# Editing a minibinder against FAM221B

Our target was isoform 2 of protein FAM221B.

Target sequence: MGLYIGWRCPHYLWDCFRIGDESRCFCGHLLREHRIISDISVPCKVSQCRCFMFCFIPSRPEEVGEFWLKRRATFDPKAWRAQCRCKHSHEEHAATGPHPCRHHGCCCGCFESNFLCAACDRRWEEHETFFDTQKTRQRGGRPRGTDTVSNWHRPL

Starting binder: SDEEKMRRLREEIRRMIREVDEKLARYGHLSERLGEMIRQYREMLEKKLRRLEGMDLEDGEFFVFVVKNHFNMVMEDIEFQAEGLRQ

Co-folded model of the target and the binder:
Amino acid sequence: MGLYIGWRCPHYLWDCFRIGDESRCFCGHLLREHRIISDISVPCKVSQCRCFMFCFIPSRPEEVGEFWLKRRATFDPKAWRAQCRCKHSHEEHAATGPHPCRHHGCCCGCFESNFLCAACDRRWEEHETFFDTQKTRQRGGRPRGTDTVSNWHRPL
Amino acid sequence: SDEEKMRRLREEIRRMIREVDEKLARYGHLSERLGEMIRQYREMLEKKLRRLEGMDLEDGEFFVFVVKNHFNMVMEDIEFQAEGLRQ
């Protein structure tokens, strides 16, 4: 089954990002560590992970735009994790549902990003990860994705 | 000077807007949706240009780098979609 995997919000007619094997899921694991079964089933393959469906979260400076501009020289995508407005990382939030925070003593009931999407300037929670079949893409007039992140990781 | 470099960064985004206007003129009539999509992206680039005016040079250089990468993706997608509509 050919799937076009991406990230979008209702305020932007283009896809905000194309999702590839190195894209990070809310659960902390990469897309290549998920099993793509269908457009409604993309569970994580990592042992003990409770993620039932890949859910994109930014992990690179080009994905979080202006919020991380001053940190781009020291940004390490392997170590950096996106944070909620409660100041805890997405990995401290439940992997499913509204992603309530599990940090001891935290009352945060959902994940709301402290950063904006580099493409559309909206918060993470206003977006969805989509899994479109070729038929759905053609009917919607949406183009195939291309790799748009060449050389973005190099320091300036 | 920093001001000269900032001027060049702003001109880079203005050039991108001109290229999008050329695509709109060439392909915007192929479908209502494609025309709407191209116009929306043009508006997004205008917003990016306004945001650049509030940045220092270091932030502006990285910001325009990110904008240009997204621009290249959109330009490729416009051509791909236009090719499919001409069939």

Every structure and binding outcome here was computed, not measured.

## The patch around target Leu69 and Arg72

The first variant put p.Met44Leu, p.Asp59Ala and p.Phe62Gln on the binder, and predicted affinity decreased relative to the starting design, our baseline. In helix 2, binder Leu44 still rested on target Tyr12. In helix 3, Ala59 only grazed target Leu69, while Gln62 hydrogen-bonded to target Arg72 but lost the ring's packing against target Pro61. Thinner packing probably outweighed the new bond.

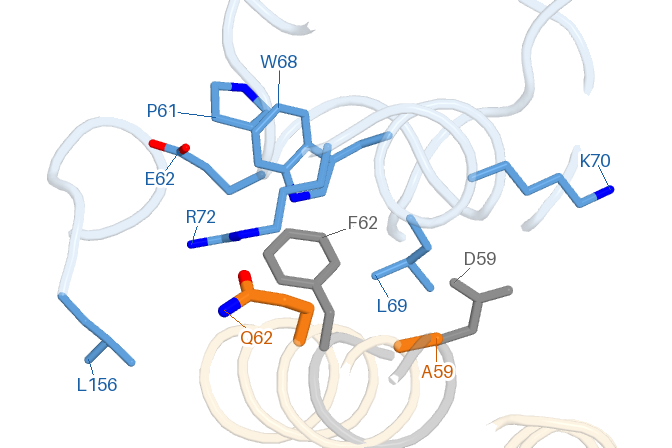
Edits p.Phe62Gln and p.Asp59Ala, with old side chains gray, new ones orange, and target residues including Pro61, Leu69 and Arg72 blue. In every panel, a dashed line is a polar contact in that particular model; a bond that most other predictions lack is treated as absent in the text.

Next came p.Arg33Gln, p.Arg51Gln, p.Asp59Gln and p.Phe62Tyr, and this binder was predicted to underperform the baseline. It could not be placed reliably, so we had only the old contacts to go on. Binder Arg51 had formed salt bridges with target Glu66 and Asp121, which neutral glutamine could not reproduce.

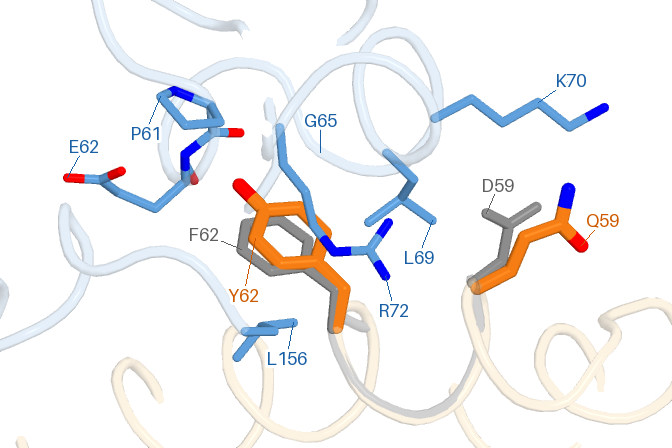
Edits p.Phe62Tyr and p.Asp59Gln, laid onto the baseline's pose near target Pro61, Leu69 and Arg72.

With p.Met44Ile, p.Arg51His, p.Phe62Ile and p.Asp77Gln in place, modelled engagement was worse than the baseline's. Binder His51 hydrogen-bonded to target Glu66 without the salt bridges, Ile62 missed target Pro61, and Gln77 traded a salt bridge with target Arg18 for packing on target Trp14. The binder also shifted, losing contacts around target Leu13.

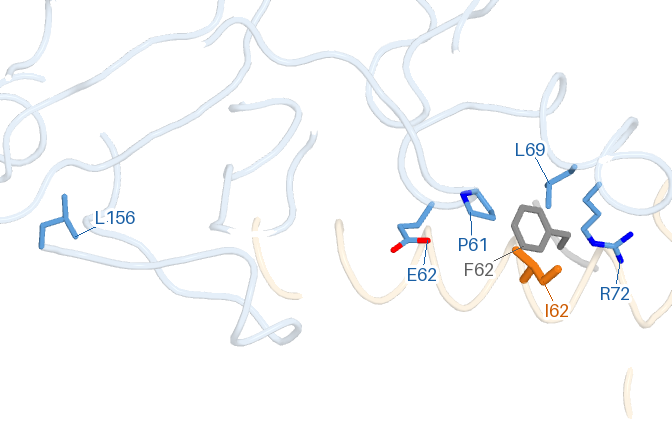
Edit p.Phe62Ile beside target Pro61, Leu69 and Arg72.

What p.Arg51His, p.Met55Tyr, p.Phe62Asp and p.Asp77Tyr produced was weaker predicted binding than the baseline's. No dependable bound arrangement emerged. Plausibly, binder Asp62 put a charge where a ring had packed, while the edits at 51 and 77 removed charges that had complemented the target.

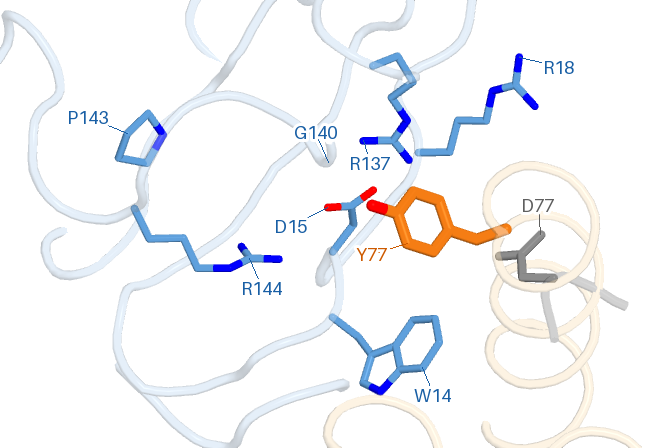
Edit p.Asp77Tyr near target Trp14, Asp15 and Arg18.

When the binder took on p.Met44Leu, p.Met55Gln and p.Phe62Lys, its predicted engagement was impaired, leaving the starting design as baseline. Gln55, in a binder loop, reached target Lys70. But binder Lys62 replaced aromatic packing with a positive charge beside target Arg72, whose salt bridge to binder Glu58 disappeared. Repulsion may have compounded the lost packing.

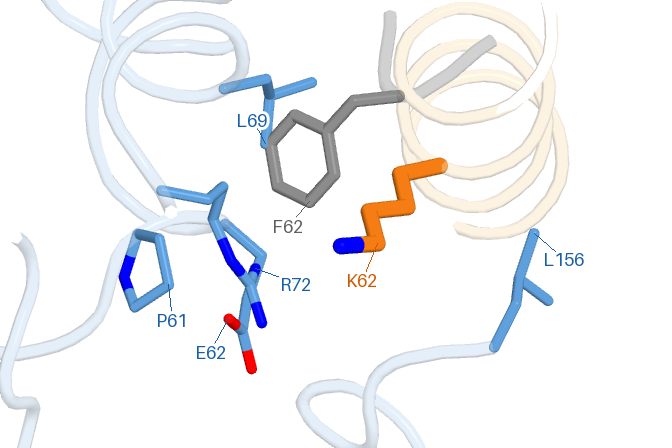
Edit p.Phe62Lys with target Pro61, Leu69 and Arg72.

## Target Tyr12 and the acidic pair Glu66 and Asp121

The next variant carried p.Gln40Phe, p.Arg51Lys and p.Phe80Glu; predicted affinity increased, and it became the baseline. Binder Phe40 gave up a hydrogen bond to the backbone of target Leu13 but still lay against target Tyr12 and Leu13, reasonable partners for a ring. Binder Lys51 preserved arginine's salt bridges, and position 80 remained marginal to the interface. These contacts did not clearly explain the gain.

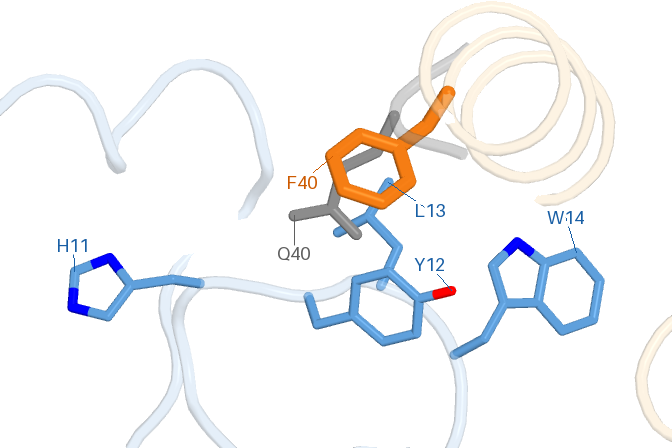
Edit p.Gln40Phe beside target Tyr12 and Leu13.

Then came p.Glu36Leu, p.Phe40Gln, p.Lys51Glu and p.Asp77Glu, a combination predicted to fall far short of the baseline. Binder Glu77 still paired with target Arg18, and Gln40 recovered its hydrogen bond, though Leu36 barely reached target Leu13. The main suspect was the charge reversal: binder Glu51 lost the salt bridges and faced a like charge in target Asp121.

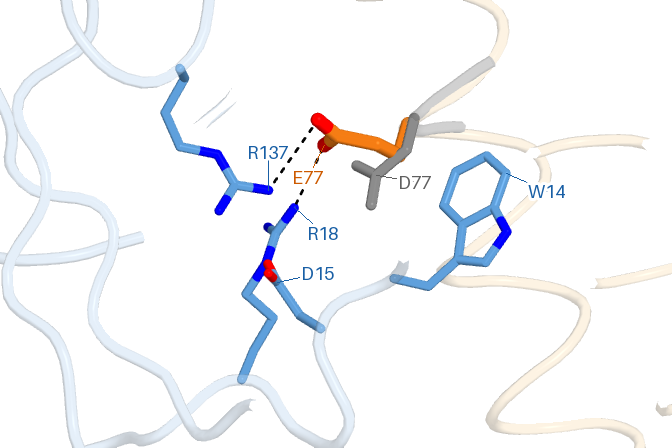
Edit p.Asp77Glu among target Trp14, Asp15, Arg18 and Arg137.

With p.Met44Ile, p.Asp59Trp and p.His70Phe, the target was predicted to be engaged far worse than by the baseline, and the binder's placement was uncertain. Binder Asp59 had paired with target Arg72. His70, in helix 3, had nestled against target Tyr12 and Ala119 while hydrogen-bonding to the backbone of target Asp15 and Cys16. Phenylalanine offered a ring without the nitrogens for such bonds, which may have contributed.

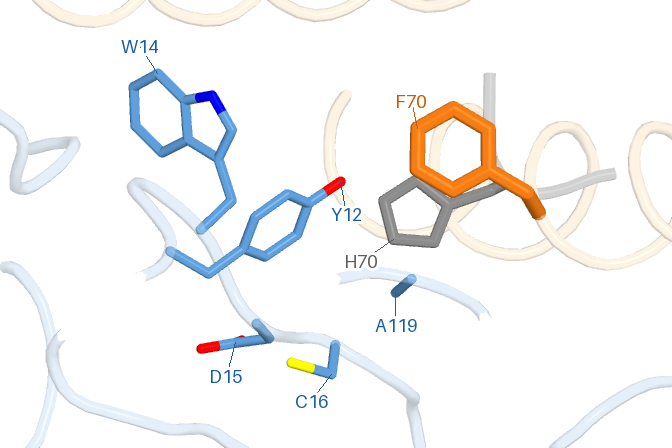
Edit p.His70Phe near target Tyr12, Asp15, Cys16 and Ala119.

## Around target Leu13 and Trp14

Together, p.Met37Lys, p.Met73Lys, p.Glu80Phe and p.Gln81Ile produced tighter predicted binding, and all entered the baseline. Binder Lys37 kept methionine's contacts with target Leu13 and Trp14 and added a hydrogen bond to the backbone of target Gly140. Near the end of helix 3, the restored Phe80 settled against target Gln134, Arg137 and Gln138, and Ile81 against target Trp14 and Gly140. That broader packing probably outweighed binder position 73 losing touch with target Asp15 and Arg18.

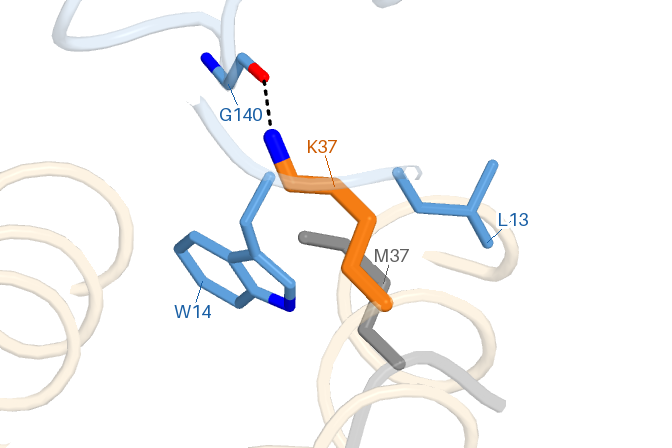
Edit p.Met37Lys with target Leu13, Trp14 and Gly140.

Once the binder took on p.Lys37His, p.Lys48Glu and p.Phe80Val, its expected engagement was severely impaired relative to the baseline. With no trustworthy complex, the cause stayed open. Binder Lys48 had hydrogen-bonded to the backbone of target Ala118, and a glutamate side chain could not act as that donor. Valine also offered less packing surface than binder Phe80.

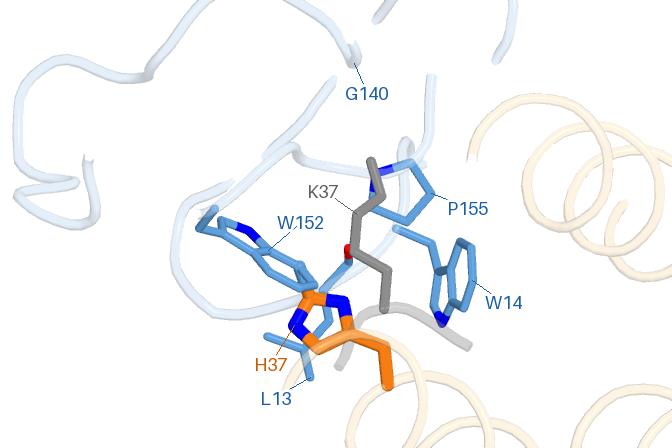
Edit p.Lys37His near target Leu13, Trp14 and Gly140.

Another variant brought p.Phe40Ile, p.Lys51Leu and p.Leu85Ile, and computed affinity dropped far below the baseline's. Binder Ile40 still met target Tyr12 and Leu13, and position 85 had little contact to lose. Leu51, however, surrendered the salt bridges to target Glu66 and Asp121, and binder Ile81 left target Trp14. Extra packing on target Tyr12 apparently could not compensate.

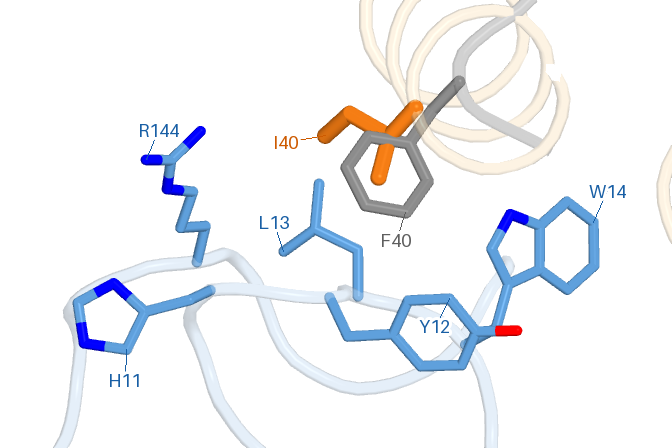
Edit p.Phe40Ile beside target Tyr12 and Leu13.

A binder with p.Glu36Pro, p.Lys48His and p.Val74Leu was predicted to underperform the baseline by a wide margin. Its Leu74 stayed on target Trp14, but His48 lost the bond to target Ala118, and Pro36 only brushed target Leu13. Proline, lacking a backbone amide hydrogen, may also have disturbed helix 2, where binder Tyr41 came away from target Trp14.

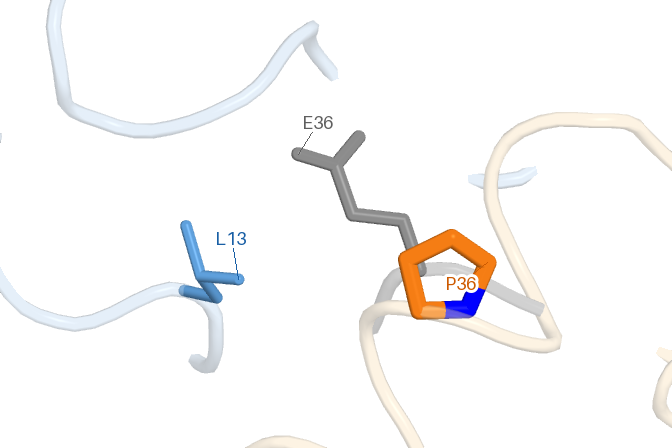
Edit p.Glu36Pro next to target Leu13.

With p.Leu34Met, p.Lys51Met and p.Ile81Gln in place, modelled engagement was far poorer than the baseline's. Binder position 34 had hardly touched the target anyway. The likelier causes were uncharged Met51, which lost the target's acidic pair, and polar Gln81, which merely skimmed target Trp14. Hydrogen bonds to target Gly140 and Ala118 also disappeared.

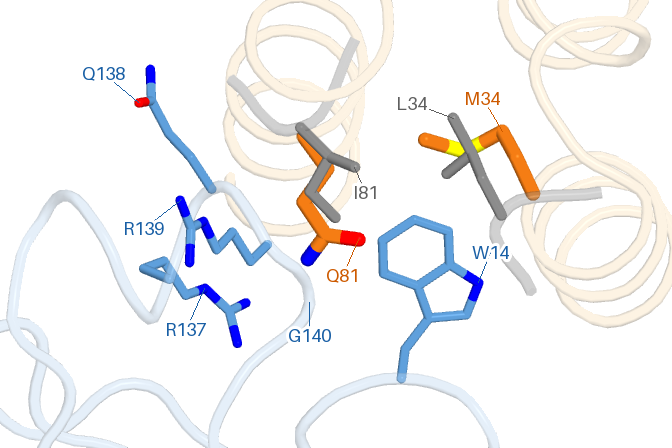
Edits p.Ile81Gln and p.Leu34Met near target Trp14, Arg137, Gln138 and Gly140.

What p.Phe40Gln, p.Tyr41Phe and p.Lys73Glu gave was tighter predicted binding, and so a new baseline. Binder Gln40 hydrogen-bonded to the backbone of target His11 and Leu13 while keeping the packing there, and Phe41 held target Trp14 without tyrosine's hydroxyl. Binder Glu73 lay against target Arg18, plausibly a better neighbor for an acid than for lysine, although no salt bridge appeared. We had also seen p.Phe40Gln in a much poorer variant, so the accompanying changes evidently mattered.

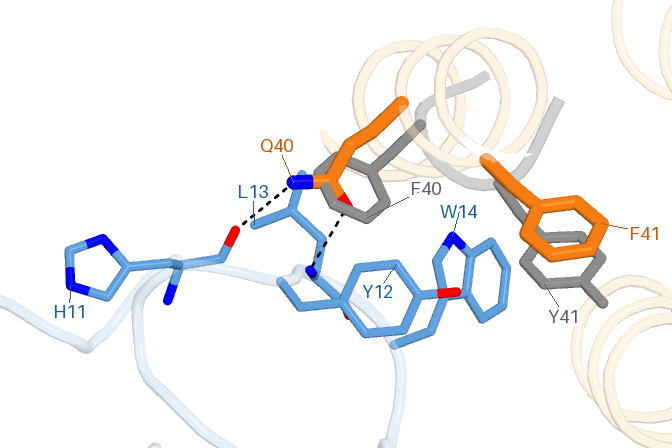
Edits p.Phe40Gln and p.Tyr41Phe with target His11, Tyr12, Leu13 and Trp14.

When the binder took on p.Arg33Tyr, p.Gln40Met, p.Phe63Asn and p.Val74Leu, predicted engagement was greatly impaired compared with the baseline. Binder Met40 lost glutamine's hydrogen bonds, Asn63 left target Glu66, and Leu74 left target Trp14. Binder Tyr33 did reach target Gly140, but the whole binder shifted, bringing its Lys37 near the like charge of target Arg137. Losses along both helices probably added up.

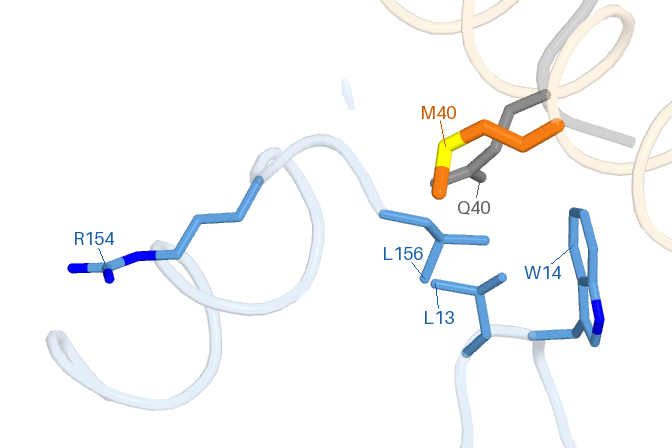
Edit p.Gln40Met near target Leu13 and Trp14, with the baseline laid onto the variant's pose.

## The interface as a whole

The best design was the baseline completed by p.Phe40Gln, p.Tyr41Phe and p.Lys73Glu. It was predicted to bind far better than the start, with a confidently modelled interface. Because positions 40 and 80 had reverted, its net edits were p.Met37Lys, p.Tyr41Phe, p.Arg51Lys, p.Met73Glu and p.Gln81Ile.

Final binder: SDEEKMRRLREEIRRMIREVDEKLARYGHLSERLGEKIRQFREMLEKKLRKLEGMDLEDGEFFVFVVKNHFNEVMEDIEFIAEGLRQ

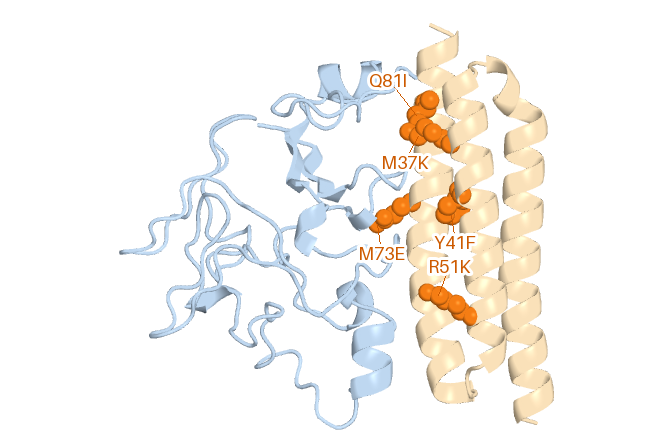
The final complex, with the target pale blue, the binder pale orange, and side chains that differ from the start as orange spheres.

So what did this target want? Edits always came in groups, which made each preference an inference. The predictions favored nonpolar packing around target Trp14, from binder Phe41, Val74, Ile78 and Ile81, with Lys37 alongside and Phe80 against target Arg137 and Gln138. They favored phenylalanine at binder position 62, over target Pro61 and Leu69.

They also favored complementary charges: lysine or arginine at binder position 51 for target Glu66 and Asp121, and acids at binder positions 58 and 59 for target Arg72. Binder Gln40, Lys48 and His70 supplied hydrogen bonds, though phenylalanine also served at 40.

The predictions argued against removing the binder's positive charge at 48 or 51, replacing Phe62 or His70, enlarging Val74 to leucine, or putting proline into helix 2.